# Antibody variants against a winged helix-turn-helix protein

The target is a winged helix-turn-helix domain-containing protein from Halobacteria: MKQRHSASWMEQLDDRILEHLDEEPWSSVSVMASRSCFRASKARIRERCQMLARAGLIAPVHHDMYEITTWGIRYLEGEIDADHQPRPVA

The starting antibody Fv, numbered sequentially along each chain: VH: EVQLVESGGGLVQPGRSLRLSCTASGFTFSDYLMDWVRQAPGKGLEWVAEIGSRARNLHTEYAESVKGRFTISRDDSKSIVYLQMNSLRTEDTALYYCTRIADAVVENFLGEAMDVWGKGTTVTVSS VL: DIQMTQSPSSVSASVGDRVTITCRASQSVKRLVNWYQQKPGKAPKLLIYKASRLQSGVPSRFSGSGSGTDFTLTISSLQPEDFASYFCQQVPRLRMTFGGGTKVEME

Backbone model:
Amino acid sequence: MKQRHSASWMEQLDDRILEHLDEEPWSSVSVMASRSCFRASKARIRERCQMLARAGLIAPVHHDMYEITTWGIRYLEGEIDADHQPRPVA
Amino acid sequence: EVQLVESGGGLVQPGRSLRLSCTASGFTFSDYLMDWVRQAPGKGLEWVAEIGSRARNLHTEYAESVKGRFTISRDDSKSIVYLQMNSLRTEDTALYYCTRIADAVVENFLGEAMDVWGKGTTVTVSS
Amino acid sequence: DIQMTQSPSSVSASVGDRVTITCRASQSVKRLVNWYQQKPGKAPKLLIYKASRLQSGVPSRFSGSGSGTDFTLTISSLQPEDFASYFCQQVPRLRMTFGGGTKVEME
């Protein structure tokens, strides 16, 4: 219902990762890379997960597994503007 | 020691205003979201309002029952969070707790849990 | 807003009993449910976060489980200090909500 408000650093793959983690919590980079719907390499998915984690939209659980945070869910539902949230750059 | 101390409660007539303060110590205040939770006498917990950390650009959220009447704010230089309560109603009568939530971008993220609470300050709205 | 329906509203129990408290969300909240204990005249205290993770200093007789809409808090062997009220809380929505509470009282 609400439109998402992505940040300038975000890519379309980020939404797919967030949507996946919203549906299947505690998912790994390897699992996501094995899904044809992502159409992205393992290395690229790992890079985006690291950026999403630095922005606080997902959190590492252990090793290469992640879960979506409350802020990631709020982004997906259009409750926040990602450009007004933490950015993943150092 | 991590501590939250509320103040500013009292007895007021309906339609009046009151401002609560919560003074924080023992932690990096600007890294935390701050919330108000209230509890009417003999009742359960009701979330009231939240103000984001510095990283969240001080975003605010309110329970529907108080939206438009209450305003949450913070002063990070003094480590204080405020709750301005306007147009008070008898149903606002409660013990008001200040609590904190670690931001997801800091270490020790607890899944948006309220890990430290103050002792509360009592607001009584009665004619 | 997500409604959290907590049951029972009260339970009478004896020291040593197993106590189970349930919480049901009106919509999926994933595993993002917290549990709090509140003793009379005291502020709430965090017991469990992310449905099943114990906060530091919480005895191992407390456990939590659930995902989606149905959650439980279990006290495996009730101790005298466990007579208190317990509240669940959902956090994935911006307007966080608590369950109505469960009072655990001495039989």

Nothing here comes from an assay; every structure and every effect on binding is a model's prediction.

Round 1. Light-chain R93S is predicted to strengthen binding greatly. The arginine, in CDR-L3, forms a salt bridge with target E77; the serine instead has a backbone hydrogen bond to target R74. Meanwhile, heavy-chain N108 gains contacts with target A59, E67 and T69. A small residue may let the loops settle better, outweighing the lost charge pair. This variant becomes the incumbent, the best design so far and the base for further changes.

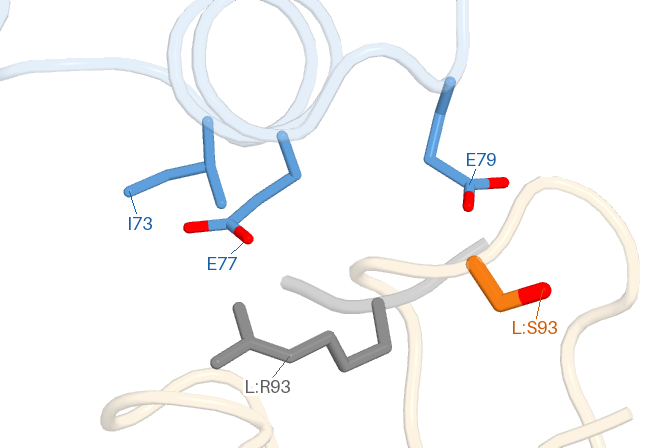
Light-chain R93S beside target I73, E77 and E79, with the old side chain gray, the new one orange and target residues blue. The close-ups each come from a single predicted structure, whose polar contacts are dashed; only those that persist from model to model count as bonds in the text.

Round 2. The variant with heavy-chain R56T and light-chain K50N and L94D is predicted to perform far worse than the incumbent. Beforehand, heavy-chain R56 contacts target W71, Q85 and P86, light-chain K50 pairs with target E67, and light-chain L94 rests against target W71, R74 and I80. Afterwards, the antibody cannot be placed reliably. Burying aspartate in place of leucine could be costly, but any of these changes may be responsible. All are dropped.

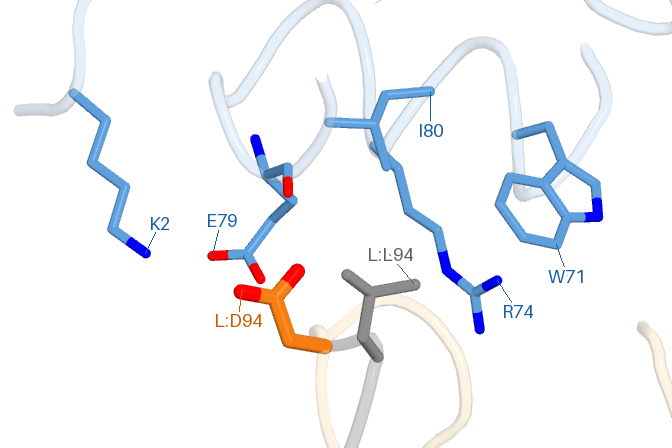
Light-chain L94D, with the variant laid onto the earlier pose, near target K2, W71, R74, E79 and I80.

Round 3. Following heavy-chain R56F and E112R and light-chain L32F, the antibody is expected to bind much more weakly. The original residues gather around target T70, W71, I73 and P86. The variant adopts a different pose: heavy-chain F56 lies against target W26 and its neighbours, heavy-chain R112 pairs with target E24, and light-chain F32 meets target E23 through P25. The move suggests that this combination no longer suits the original site, and the incumbent stays.

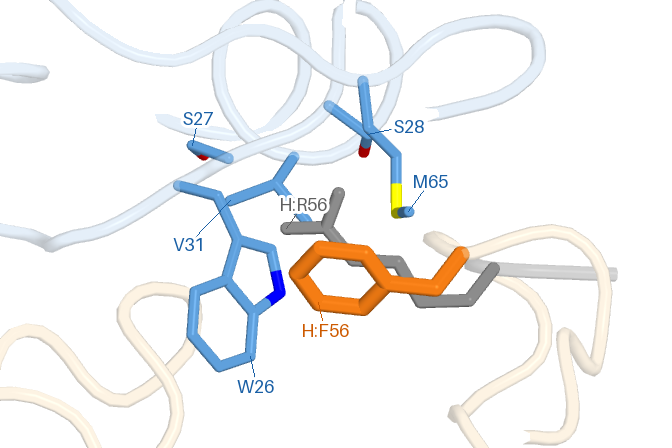
Heavy-chain R56F, with the old binder laid onto the new pose, near target W26, S27, S28, V31 and M65.

Round 4. Here is the call for heavy-chain L110A: predicted binding is down. This CDR-H3 leucine has no stable target contact, whereas alanine touches target E67 and forms a backbone-to-backbone hydrogen bond with target T70. However, heavy-chain N108 trades its hold on target A59, E67 and T69 for contact with target P60. The rearrangement may cost more than it returns, and the change is set aside.

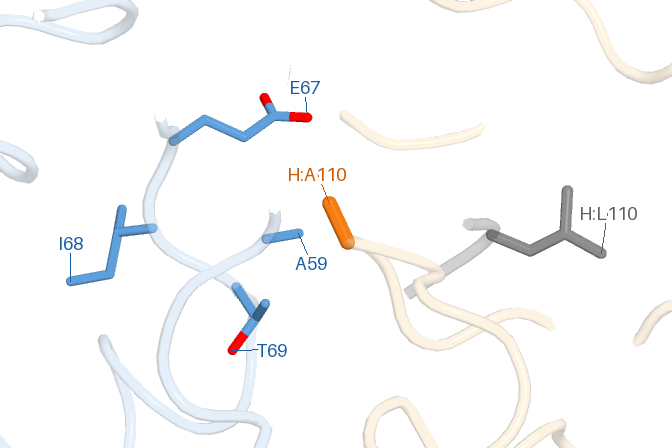
Heavy-chain L110A, with the old binder laid onto the new pose, near target A59, E67, I68 and T69.

Round 5. With heavy-chain R56V, modelled engagement with the target fades sharply. This CDR-H2 arginine lies against target W71 and P86 while hydrogen bonding to target Q85; with valine, no dependable pose emerges. A short, branched side chain probably lacks both the reach and the polar tip needed here. Arginine stays.

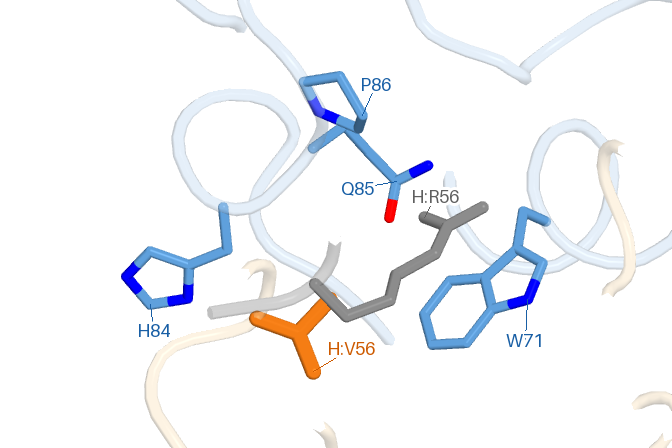
Heavy-chain R56V beside target W71, H84, Q85 and P86.

Round 6. Together, light-chain V91Y and L94R greatly weaken predicted binding. The tyrosine keeps valine's backbone hydrogen bond to target R74 and adds contact with target T70. The arginine loses leucine's packing against target W71 and I80 but remains beside target R74. Lost hydrophobic contact and repulsion between like charges are plausible causes, though tyrosine's bulk may contribute. Neither is kept.

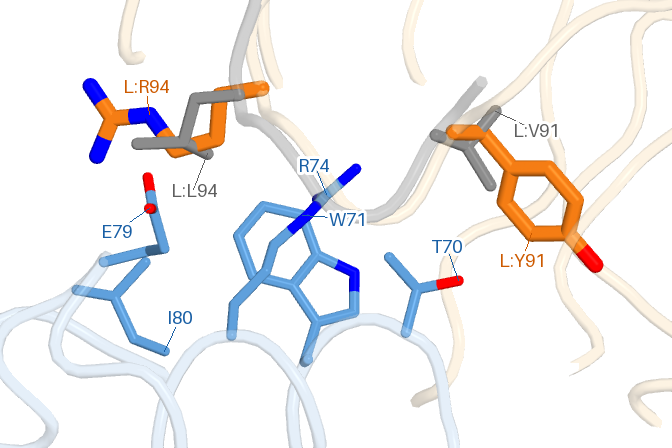
Light-chain L94R and V91Y beside target T70, W71, R74, E79 and I80.

Round 7. The heavy-chain V105Y variant is computed to perform far worse than the incumbent. Both side chains touch target P86 from CDR-H3, so the contacts do not explain the drop. There may be too little room for a ring. Valine remains.

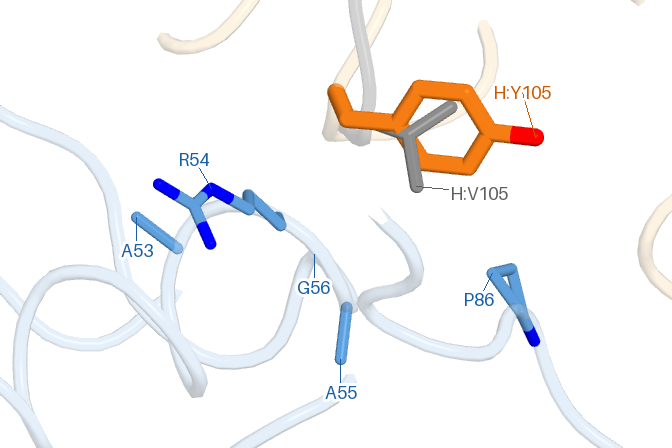
Heavy-chain V105Y beside target A53, R54, A55, G56 and P86.

Round 8. Following light-chain R53F, the antibody is expected to bind about as strongly as before. The CDR-L2 arginine only grazes target W26, while phenylalanine sits against it. Heavy-chain F109 also gains contacts, but heavy-chain A104 and N108 lose some. These shifts appear to cancel, and the incumbent stands.

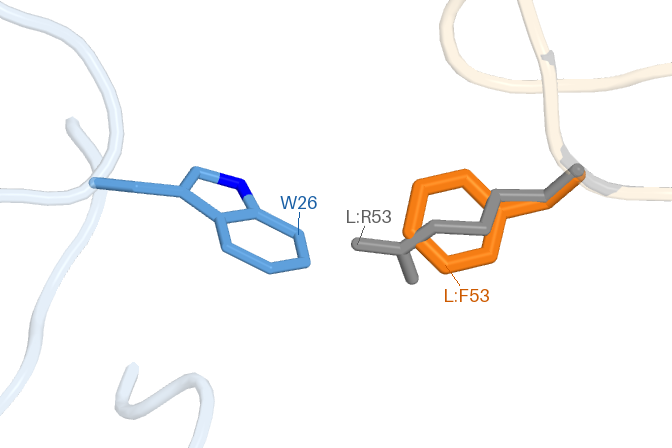
Light-chain R53F, with the old binder laid onto the new pose, near target W26.

Round 9. For heavy-chain L110A with light-chain P92L, the call is that predicted binding is up. The alanine again reaches target E67 and T70. In CDR-L3, leucine preserves proline's backbone hydrogen bond to target R74 and adds packing against target E77 and E79. Since the alanine alone is unfavorable in round 4, light-chain P92L appears to drive the gain, at least in this pairing, perhaps by covering the glutamates' nonpolar stems. Both changes enter the incumbent.

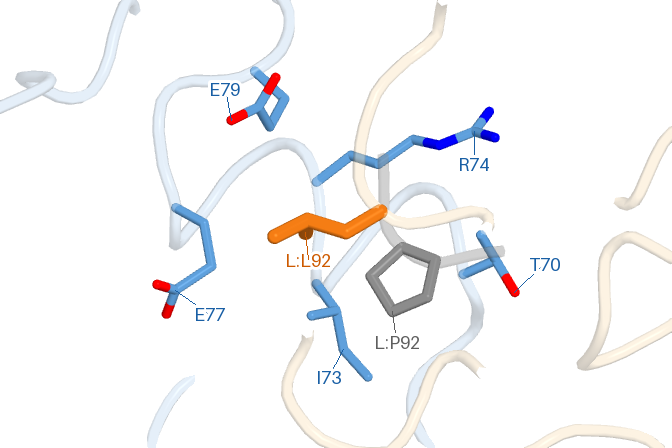
Light-chain P92L beside target T70, I73, R74, E77 and E79.

Round 10. With heavy-chain A55V and N108G, modelled engagement remains roughly steady. Valine turns a glancing contact with target P86 into a fuller one, while glycine gives up asparagine's contact with target P60 and only brushes target A59. The effects may offset each other, or both may be small. Neither change is retained.

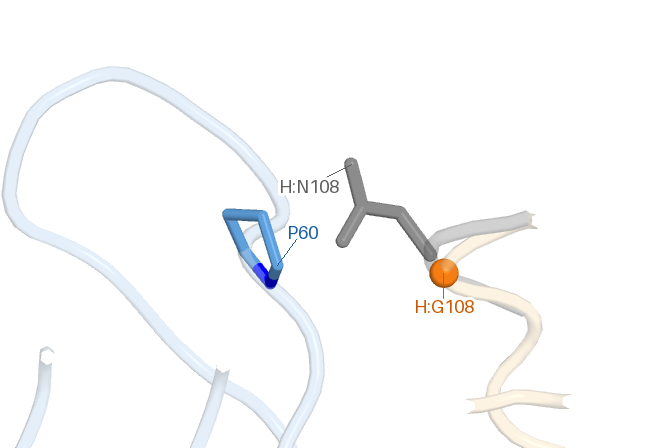
Heavy-chain N108G beside target P60.

Round 11. Heavy-chain L33W is predicted to weaken binding. The CDR-H1 leucine scarcely reaches target W71, whereas tryptophan presses against it, and heavy-chain E112 gains contact with target R74. These additions do not explain the loss; the large double ring may be hard to accommodate. The incumbent holds.

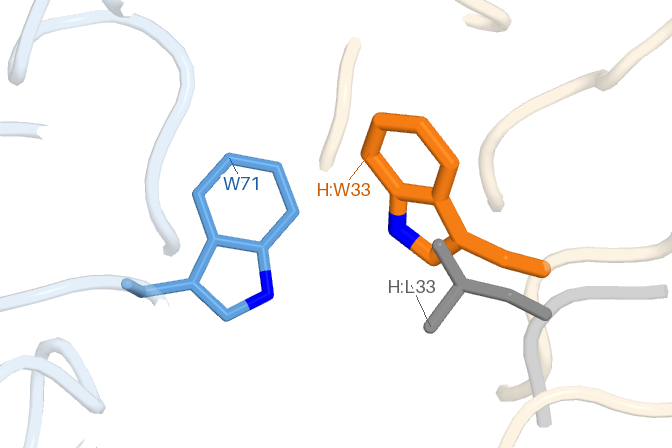
Heavy-chain L33W beside target W71.

Round 12. The light-chain V91T variant is predicted to perform about on par with the incumbent. Both residues hydrogen bond to target R74 through the backbone, and their similar shapes probably make the swap easy to tolerate. The incumbent is unchanged.

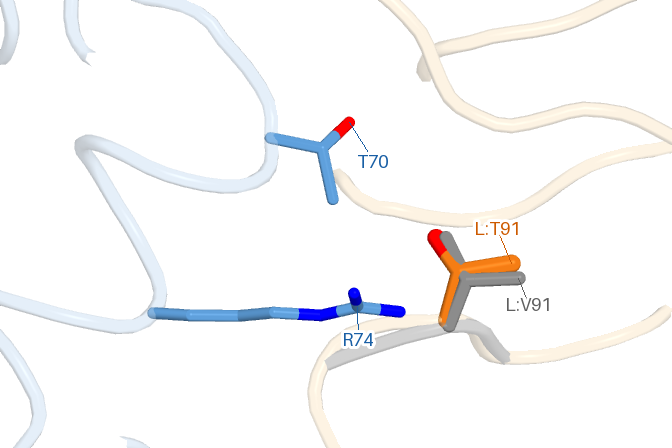
Light-chain V91T beside target T70 and R74.

Round 13. Following heavy-chain L33F and E112V and light-chain V91T, the antibody is expected to bind more strongly. Phenylalanine makes fuller contact with target W71 than leucine does. Heavy-chain V112 gives up glutamate's hydrogen bonds but still lies against target T70 and W71, and now R74. Heavy-chain D103 picks up a hydrogen bond to target W71, and heavy-chain N57 meets target H84. The threonine keeps its backbone bond and is neutral alone, so better nonpolar packing by the heavy-chain pair is a plausible cause, though their shares cannot be separated. All three changes are carried forward.

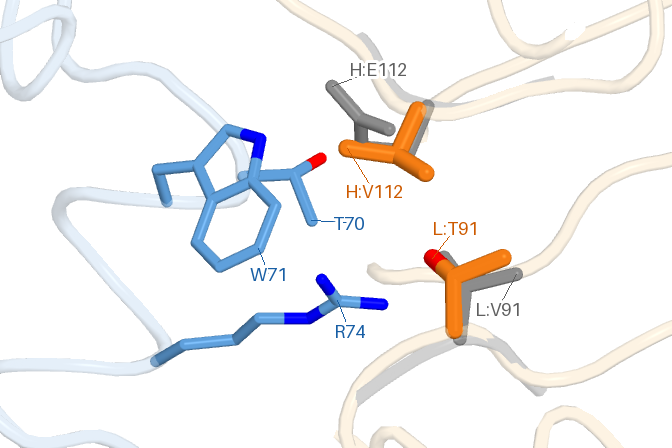
Heavy-chain E112V and light-chain V91T beside target T70, W71 and R74.

Round 14. Here is the call for heavy-chain A102G and A104G with light-chain L32V: predicted binding is far down. Heavy-chain position 102 has no stable target contact either way, but position 104 loses its packing against target G56 and T69. Light-chain V32 still touches target T70 and I73, while heavy-chain R56 loses its hydrogen bond to target Q85. The glycines may loosen CDR-H3, although no single change can be blamed. All are discarded.

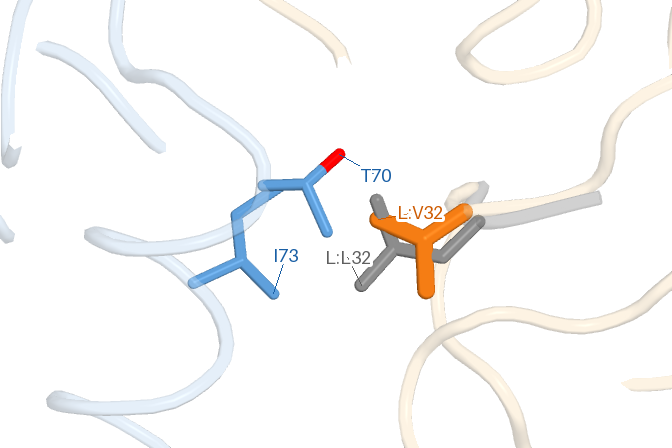
Light-chain L32V beside target T70 and I73.

Round 15. With heavy-chain F33H and N108G and light-chain R31S, computed engagement stays about level. Histidine keeps a ring against target W71, and glycine replaces an asparagine that is already marginal. Serine loses arginine's salt bridge and hydrogen bond to target D22, and heavy-chain N57 and D103 lose contacts too. Those interactions may be dispensable, or their loss compensated. The incumbent remains.

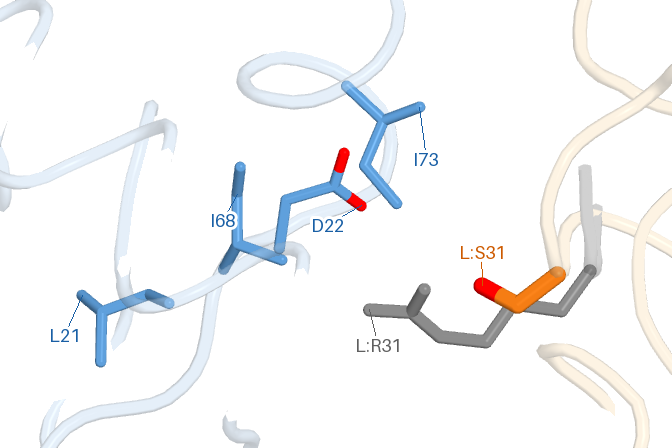
Light-chain R31S beside target L21, D22, I68 and I73.

Round 16. Heavy-chain A110P leaves predicted binding essentially unchanged. Proline lacks alanine's contact with target T69 but preserves the packing against target E67 and the backbone bond to target T70. The loop's shape apparently accommodates proline without benefiting, so alanine stays.

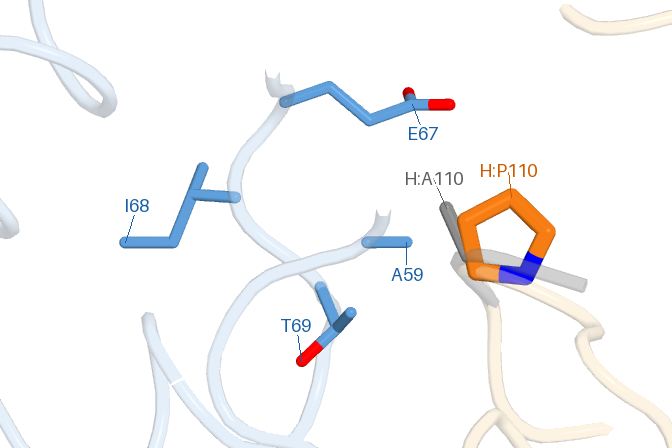
Heavy-chain A110P beside target A59, E67, I68 and T69.

The best design overall comes from round 13, carrying heavy-chain L33F, L110A and E112V and light-chain V91T, P92L and R93S. Its interface is modelled with confidence, and it is predicted to bind far better than the start.

Its sequence: VH: EVQLVESGGGLVQPGRSLRLSCTASGFTFSDYFMDWVRQAPGKGLEWVAEIGSRARNLHTEYAESVKGRFTISRDDSKSIVYLQMNSLRTEDTALYYCTRIADAVVENFAGVAMDVWGKGTTVTVSS VL: DIQMTQSPSSVSASVGDRVTITCRASQSVKRLVNWYQQKPGKAPKLLIYKASRLQSGVPSRFSGSGSGTDFTLTISSLQPEDFASYFCQQTLSLRMTFGGGTKVEME

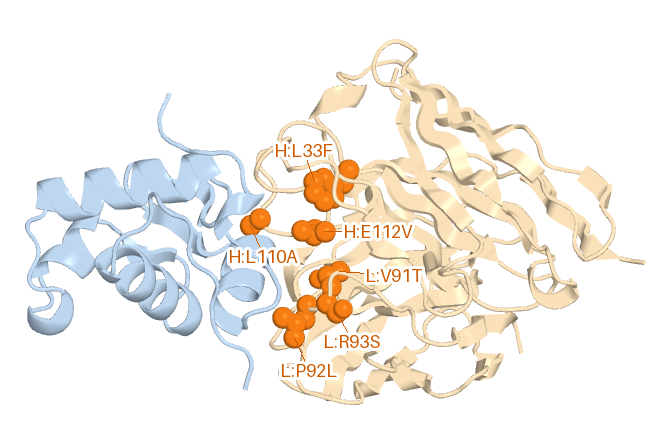
The whole final complex, with the target pale blue, the binder pale orange and side chains that differ from the start as orange spheres.

Against this target, the predictions favor a binder that closely covers the helix bearing T70, W71, I73 and R74 and reaches across to target Q85 and P86. The clearest heavy-chain preferences are a long, hydrogen-bonding arginine at 56 and a compact valine at 105. Combined changes also support a single ring at heavy-chain 33, valine at 112 and alanine at 104.

On the light chain, the predictions favor a small serine at 93 and leucine at 92, with valine or threonine at 91, so that the CDR-L3 backbone bonds to target R74. Less directly, they support keeping light-chain L32 and L94 against the helix and light-chain K50 opposite target E67.

They disfavor tryptophan at heavy-chain 33, valine at 56 and tyrosine at 105. Charge at light-chain 94 and paired glycines at heavy-chain 102 and 104 also look risky, though these appear only alongside other changes. Throughout, a side chain's fit seems to matter more to predicted binding than simply adding contact.